Editing a nanobody against an EthD domain-containing protein

A phenylalanine juts from a helix of our target, an EthD domain-containing protein, with the side chains of a nanobody gathered around its ring. Every structure and every change in binding described here is computed rather than measured.

Target sequence: MPTKITVLFDNPVDPQAFEEAYAGHLDLARALPGLQRLEAAKVWPKEDGSPTPAYRIVDLYFTDYDSASAAVTTPEAGAWFGDVQRLGTAGFKAIFFDVEESS

Starting nanobody: QVQLVESGGGVVQPGRSLRLSCAASGFTSSINMEGWYRQAPGKQRELVASIFSNGSVTNYADSVKGRFTISRDNSKNTMYLQMNSLKPEDTAVYYCAKLDREGAVIEQYWGQGTQVTVSS

This is the structural model for those sequences.
Amino acid sequence: MPTKITVLFDNPVDPQAFEEAYAGHLDLARALPGLQRLEAAKVWPKEDGSPTPAYRIVDLYFTDYDSASAAVTTPEAGAWFGDVQRLGTAGFKAIFFDVEESS
Amino acid sequence: QVQLVESGGGVVQPGRSLRLSCAASGFTSSINMEGWYRQAPGKQRELVASIFSNGSVTNYADSVKGRFTISRDNSKNTMYLQMNSLKPEDTAVYYCAKLDREGAVIEQYWGQGTQVTVSS
């Protein structure tokens, strides 16, 4: 029952400002207790520059649901969520997933 | 139903103080990250200050450091923003926001906002 948390950032009003502010975000994410793996990705832009369903994602992998749930109540999670709030002024969400297949 | 209600906004002269309050109800999650945001006309919304459930302040915007103080009264389930030495550039709609976990989803919930106007 491997578990991941995915943060989805909505399209920022000013992508350049977002990218500048994003520096150092992953260091805060890496500090989460019990984190096993992190993947960060940027959504491919549309040719016409119109909004995509999301702008960036961060995937955070944990051994199981209990370890992921424990991690988000820690002081390290407070620093990380504070930075998610700082970056995600145009919107964001975080979702817990069962990881059913990994290769 | 979760609800956030801001109060304490108004019109003040530069150099004066205001205290904003945000009363929260209906939240049951152990995740308790709260913050104040502001949006001035024609500008992007920005995080002003944030506080975690253990009382640790996690952010202040550089423009407000030393002037604004975020705090929380757990017995009243209310967050505050003490705004001292107000400047015209602090003029904005101020929103409180709170992260809450509902099962598999952590989302930010917003109040309706309170206007702060600092005019000379």

Numbering runs sequentially along each chain, following no antibody scheme. The ring belongs to target Phe81. The binder's CDR1, CDR2 and framework meet the helical surface around it, while CDR3 pairs backbone to backbone with a target strand at Ala94 and Phe96. Every edit is to the binder, and each mutant is made from and compared with the template, the best design so far.

1. We begin with Ile31Phe and Ala104Gly. Binder Ile31, in CDR1, rests on target Val72, and binder Ala104, in CDR3, shares a backbone hydrogen bond with target Phe96. Does this pair weaken or strengthen the grip? Prediction: it strengthens it, and both edits enter the template. The new ring lies against target Phe81, and the glycine keeps the backbone bond. Binder Val57 gains contact with target Pro75 and Gly78, while binder Asn59 loses its bond to target Gly82. Aromatic packing may help, but neither edit can take sole credit.

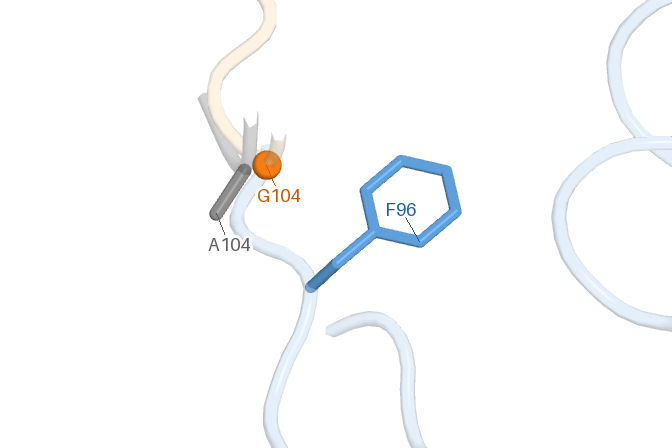
Ala104Gly beside target Phe96, with the old side chain in gray, the new in orange and the target in blue. Each close-up shows one of several predicted models, with close polar atoms joined by dashes; the text follows the consensus of the predictions, so the two can differ.

2. Binder Leu99, in CDR3, sits against target Phe81, Gln85 and Phe92. After Leu99Trp, does the nanobody bind more or less avidly? Prediction: far less avidly, so the template stands. Tryptophan meets the same residues, but binder Gln108 loses its hydrogen bond to target Gln85. The bulky indole probably crowds this spot.

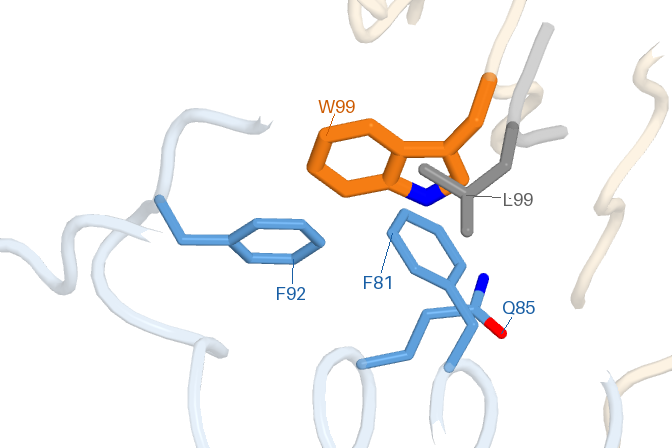
Leu99Trp among target Phe81, Gln85 and Phe92.

3. Take Met33Leu with Gln108Asn. Binder Met33 leans on target Phe81 and Gln85, while binder Gln108 hydrogen-bonds to that glutamine and touches target Phe92. Is this an upgrade over the template? Prediction: no, a steep downgrade. Leucine contacts target Gly78 and Phe81, and asparagine keeps the old partners. Elsewhere contacts both form and break. With the hydrogen bond intact, they offer no clear explanation, and we cannot separate the edits.

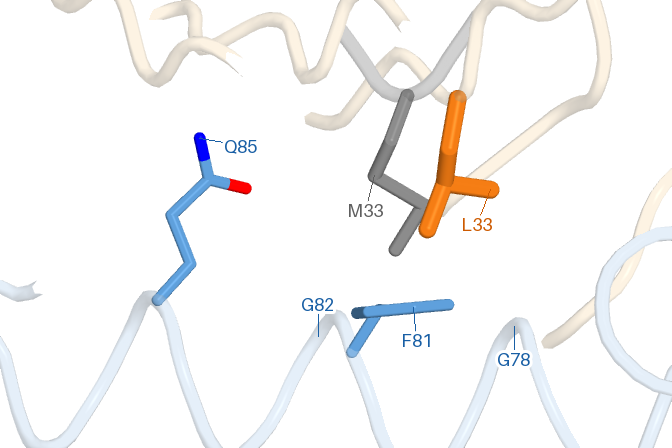
Met33Leu with target Gly78, Phe81, Gly82 and Gln85.

4. Consider Asn59Tyr and Arg101Gln. Binder Asn59 only grazes the target helix, whereas binder Arg101 hydrogen-bonds to target Tyr65 and Ser69 and lies on target Phe96. Is the grip loosened or tightened? Prediction: greatly loosened. Tyrosine just brushes target Arg86, and binder Val57 loses its hold on the helix. Glutamine, shorter and uncharged, scarcely reaches target Phe96 and makes neither bond. Losing arginine's bonds is a plausible cause, though the edits come together.

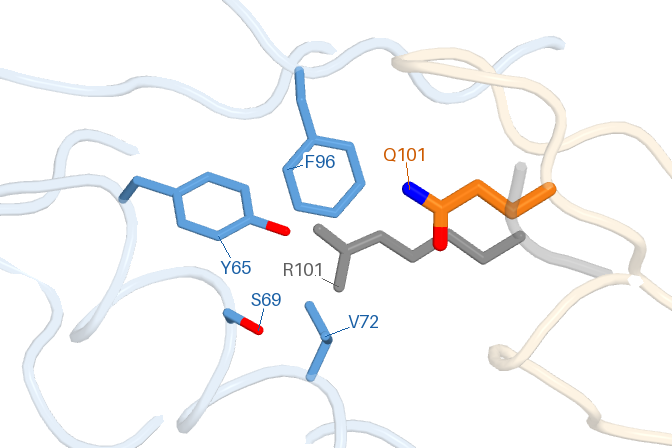
Arg101Gln with target Tyr65, Ser69, Val72 and Phe96.

5. Binder Asn54, in CDR2, has no lasting contact with the target. Does Asn54Ala make binding more or less avid? Prediction: apparently neither, and we keep the template. Alanine finds no partner either, so presumably the interface has little to gain or lose.

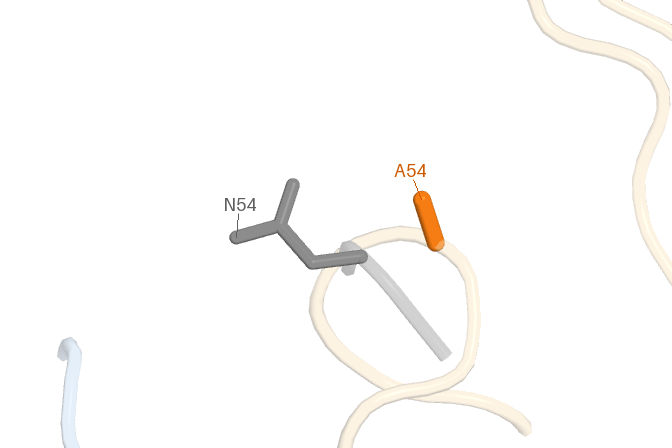
Asn54Ala, with no target residue near enough to draw.

6. Met33Ser replaces the long side chain lying on target Phe81 and Gln85 with a short, polar one. Is that an upgrade? Prediction: yes, and this mutant becomes the template. Serine only skims those same residues, so added packing is not the explanation. Perhaps a small residue lets the helix settle more comfortably against the binder.

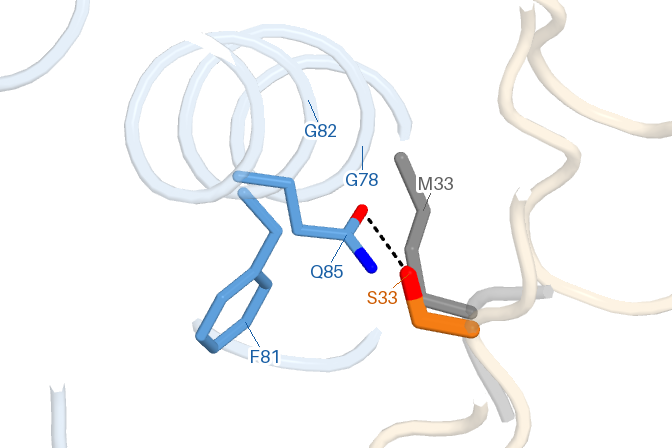
Met33Ser facing target Gly78, Phe81, Gly82 and Gln85.

7. Asn54Pro and Asp100Val both replace residues without a steady target partner. Do they weaken or strengthen the grip? Prediction: neither, it is essentially unchanged, and they are not kept. Proline reaches target Thr73, while valine stays out of contact. Binder Gln108 loses its bond to target Gln85, which suggests that this loss alone does not explain the Leu99Trp result.

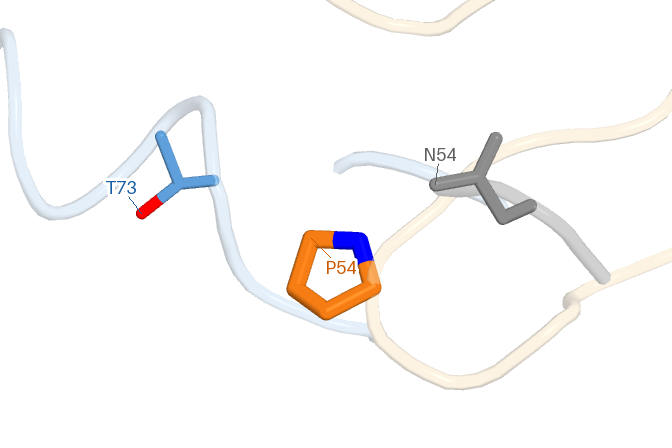
Asn54Pro near target Thr73, with the old binder laid onto the new pose.

8. Asn54Ala returns, now on the template carrying Ser33, where the asparagine still lacks a stable contact. Does the nanobody bind more or less avidly? Prediction: binding looks unchanged. Alanine again stays clear of the target, so the amide appears dispensable.

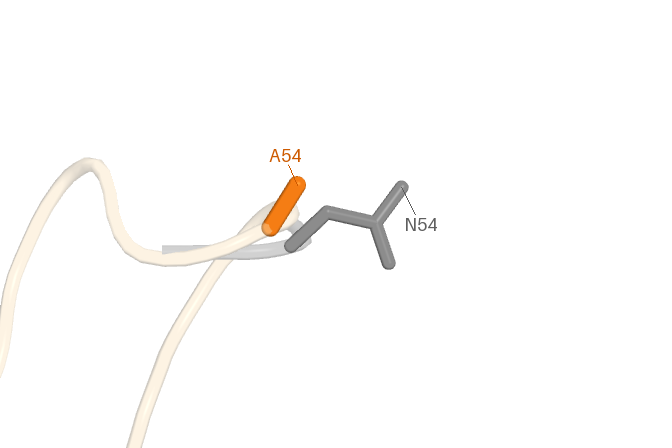
Asn54Ala, with no target residue within drawing distance.

9. Leu99Ala trims the side chain that meets target Phe81, Gln85 and Phe92. Does it improve on the template? Prediction: no, it is a sideways move. Alanine retains only target Phe81, which binder Ser33 now also presses against. Leucine's extra reach apparently adds little, or its neighbor compensates.

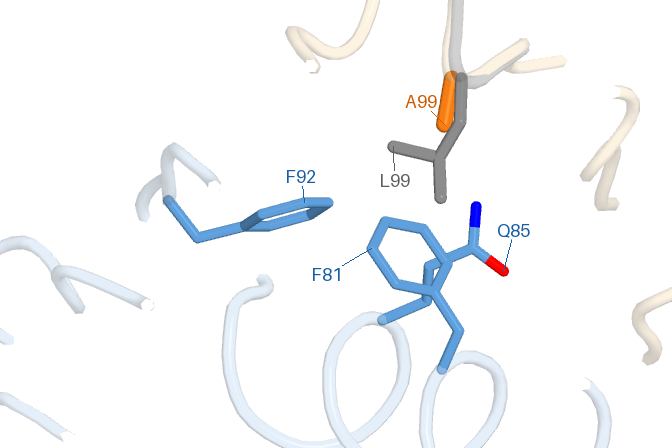
Leu99Ala among target Phe81, Gln85 and Phe92.

10. Binder Phe52, in CDR2, lies across target Thr73, Ala77 and Gly78. Does Phe52Tyr weaken or strengthen the grip? Prediction: it weakens it. Tyrosine hydrogen-bonds to the backbone of target Val72 and contacts target Ala77, Gly78 and Phe81. A hydroxyl must shed water to enter an interface, and the new bond may not repay that cost.

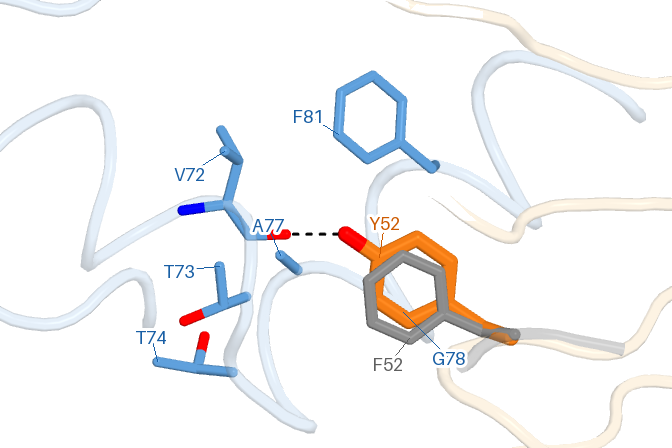
Phe52Tyr with target Val72, Thr73, Ala77, Gly78 and Phe81.

11. Binder Gly104 holds target Phe96 through a backbone hydrogen bond. After Gly104Ile, is binding more or less avid? Prediction: less avid, it seems. Isoleucine keeps the bond and adds packing against that phenylalanine, so the contacts do not explain the loss. A branched side chain may strain a loop shape that glycine adopts easily.

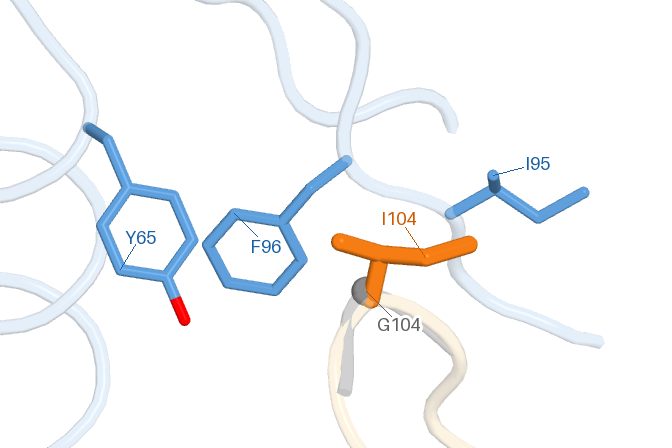
Gly104Ile beside target Tyr65, Ile95 and Phe96.

12. Gly55Ala adds a methyl group at a CDR2 position with no regular target contact. Is it an upgrade? Prediction: yes, and it joins the template. Alanine nestles against target Thr74 and Pro75, where a loop enters the helix. The gain probably comes from filling a small gap with nonpolar surface.

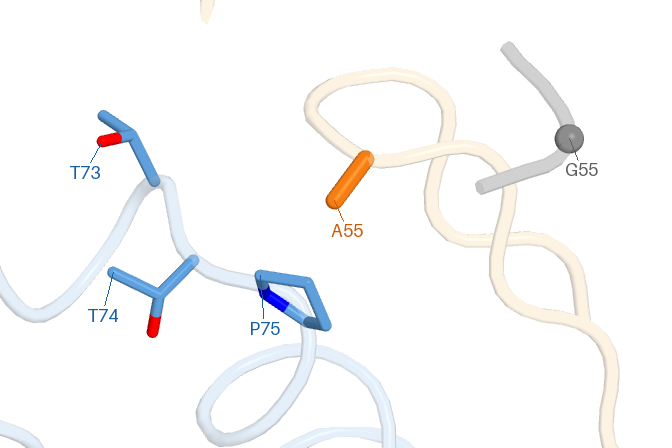
Gly55Ala near target Thr73, Thr74 and Pro75, with the old binder laid onto the new pose.

13. Binder Ile106 touches target Phe81 and Phe96 and pairs its backbone with target Ala94. Does Ile106Met loosen or tighten the grip? Prediction: neither, so isoleucine stays. Methionine preserves those interactions and adds packing against target Val72 and Ala94, while binder Leu99 slips off target Gln85. The cost of ordering a flexible chain may cancel the extra contact.

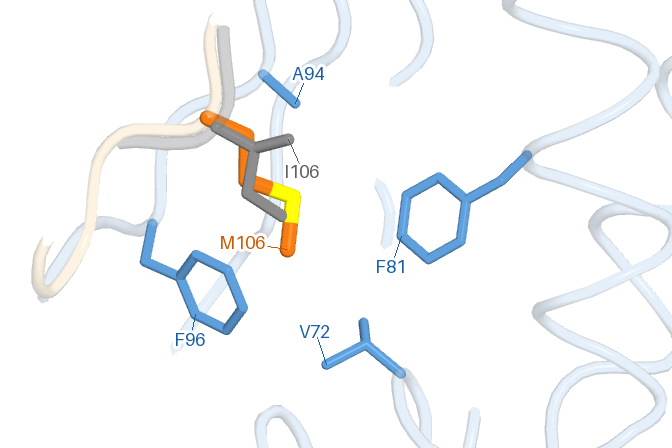
Ile106Met among target Val72, Phe81, Ala94 and Phe96.

14. Now take Val57Tyr with Ile106Phe. The valine rests on target Pro75 and Gly78, the isoleucine on target Phe81 and Phe96. Does this mutant bind more or less avidly? Prediction: much less avidly. Tyrosine trades target Pro75 for Ala79, while phenylalanine keeps the aromatic partners and the backbone bond. Binder Ala55 leaves target Thr74, and binder Asn59 loses a bond to target Gly78. Either large ring, or both, may push the surfaces out of fit.

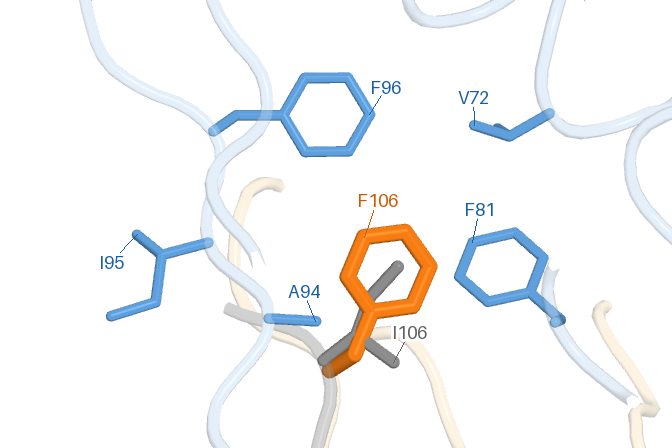
Ile106Phe among target Val72, Phe81, Ala94, Ile95 and Phe96.

15. Consider Phe52Leu and Gly103Ala. Binder Phe52 now covers target Thr73, Ala77, Gly78 and Phe81, and binder Gly103 grazes target Tyr65. Is the pair an upgrade? Prediction: no, a large downgrade. Leucine keeps only target Gly78, the new alanine finds no steady partner, and binder Ala55 parts from target Thr74 and Pro75. Loss of the broad ring is a likely cause, but the glycine edit may contribute.

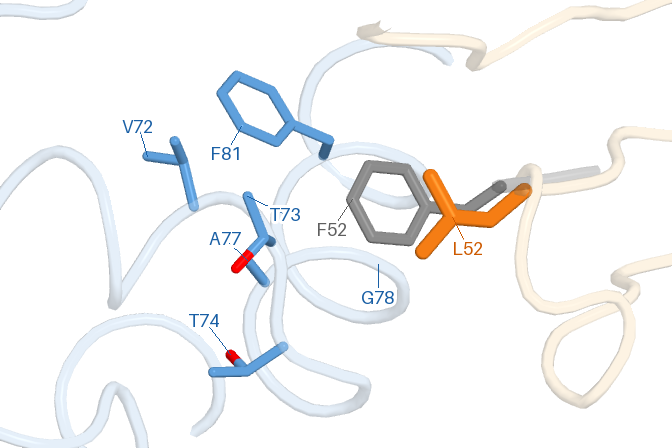
Phe52Leu with target Thr73, Thr74, Ala77, Gly78 and Phe81.

16. Phe52Tyr comes again, on the template carrying Ala55, where the ring spans target Thr73, Ala77, Gly78 and Phe81. Is the grip weaker or stronger? Prediction: weaker. Tyrosine once more bonds to the backbone of target Val72, but gives up target Thr73 and Ala77. On both templates, accommodating the hydroxyl seems to disturb the ring's packing.

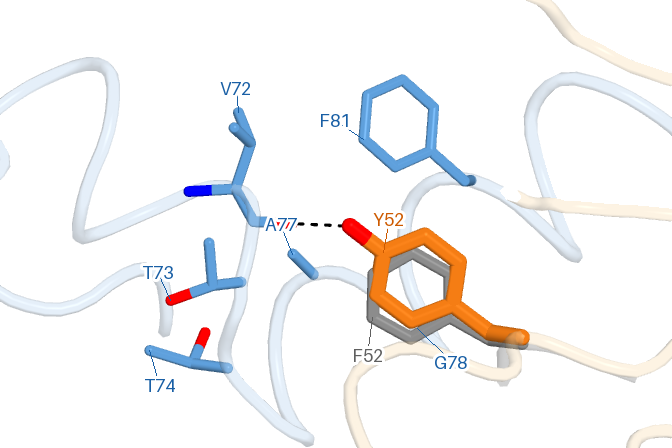
Phe52Tyr beside target Val72, Thr73, Ala77, Gly78 and Phe81.

17. Leu99Ser puts a small polar residue where leucine meets target Phe81, Gln85 and Phe92. Is binding more or less avid? Prediction: apparently neither. Serine keeps only target Phe81, but binder Phe31 gains target Val72, and binder Ser33 gains target Phe81 and a backbone bond to target Gln85. As with alanine, neighbors may make up the difference.

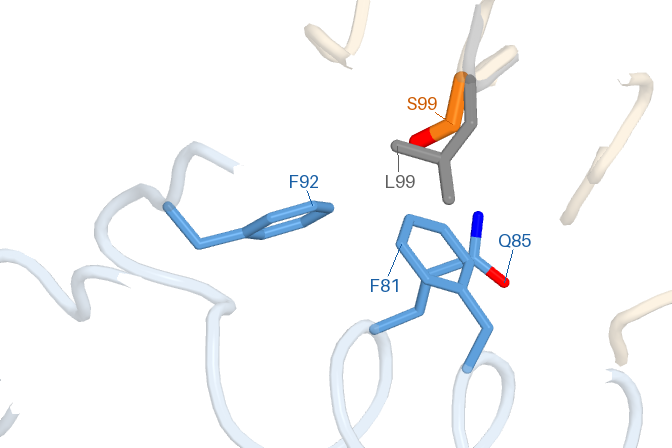
Leu99Ser among target Phe81, Gln85 and Phe92.

18. Binder Asn54 touches target Thr73 in the present template. Is Asn54Leu an upgrade? Prediction: no, a sideways move. Leucine keeps that contact, while binder Ala55 loses target Thr74. This position probably lies at the rim, where side-chain chemistry matters little.

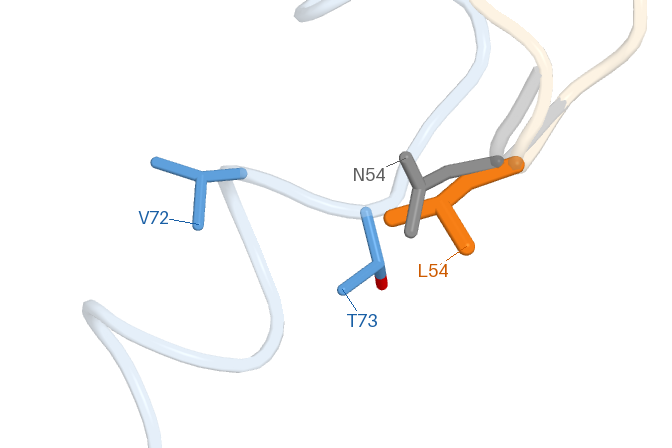
Asn54Leu near target Val72 and Thr73.

The best design overall is mutant 12, which carries Ile31Phe, Met33Ser, Gly55Ala and Ala104Gly. It is predicted to bind far better than the starting nanobody, and its interface is modelled with confidence.

Final sequence: QVQLVESGGGVVQPGRSLRLSCAASGFTSSFNSEGWYRQAPGKQRELVASIFSNASVTNYADSVKGRFTISRDNSKNTMYLQMNSLKPEDTAVYYCAKLDREGGVIEQYWGQGTQVTVSS

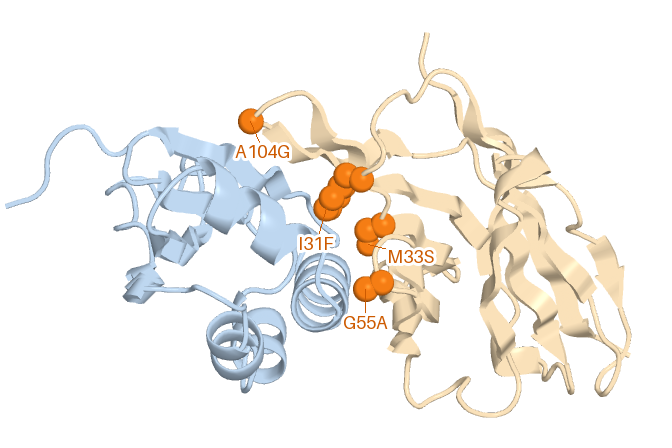
The whole final complex, with the target in pale blue, the binder in pale orange and the side chains that differ from the start as orange spheres.

What, then, does this target want? The predictions favor hydrophobic packing around target Phe81, supplied by binder Phe31, Phe52 and Ile106, with methionine an equal at 106. They favor small residues at binder positions 33 and 55: a serine, which hydrogen-bonds to target Gln85 in the final model, and an alanine against target Thr74 and Pro75. Along the target strand, binder Gly104 and Ile106 provide backbone pairing. The favored design also keeps binder Val57 on the helix, binder Arg101 bonded to target Tyr65 and Ser69, and binder Gln108 bonded to target Gln85, although these positions, like 31, are edited only in pairs. The unedited framework residues Tyr37 and Leu47 cover the helix's far end.

Binder position 54 tolerates every replacement tried, and 99 can shrink at no evident predicted cost. The predictions disfavor tryptophan at binder position 99, isoleucine at 104, tyrosine at 52, and aromatic rings at 57 and 106 together. On this surface, a side chain that fits tends to serve predicted binding better than one that merely adds bulk or a hydrogen bond.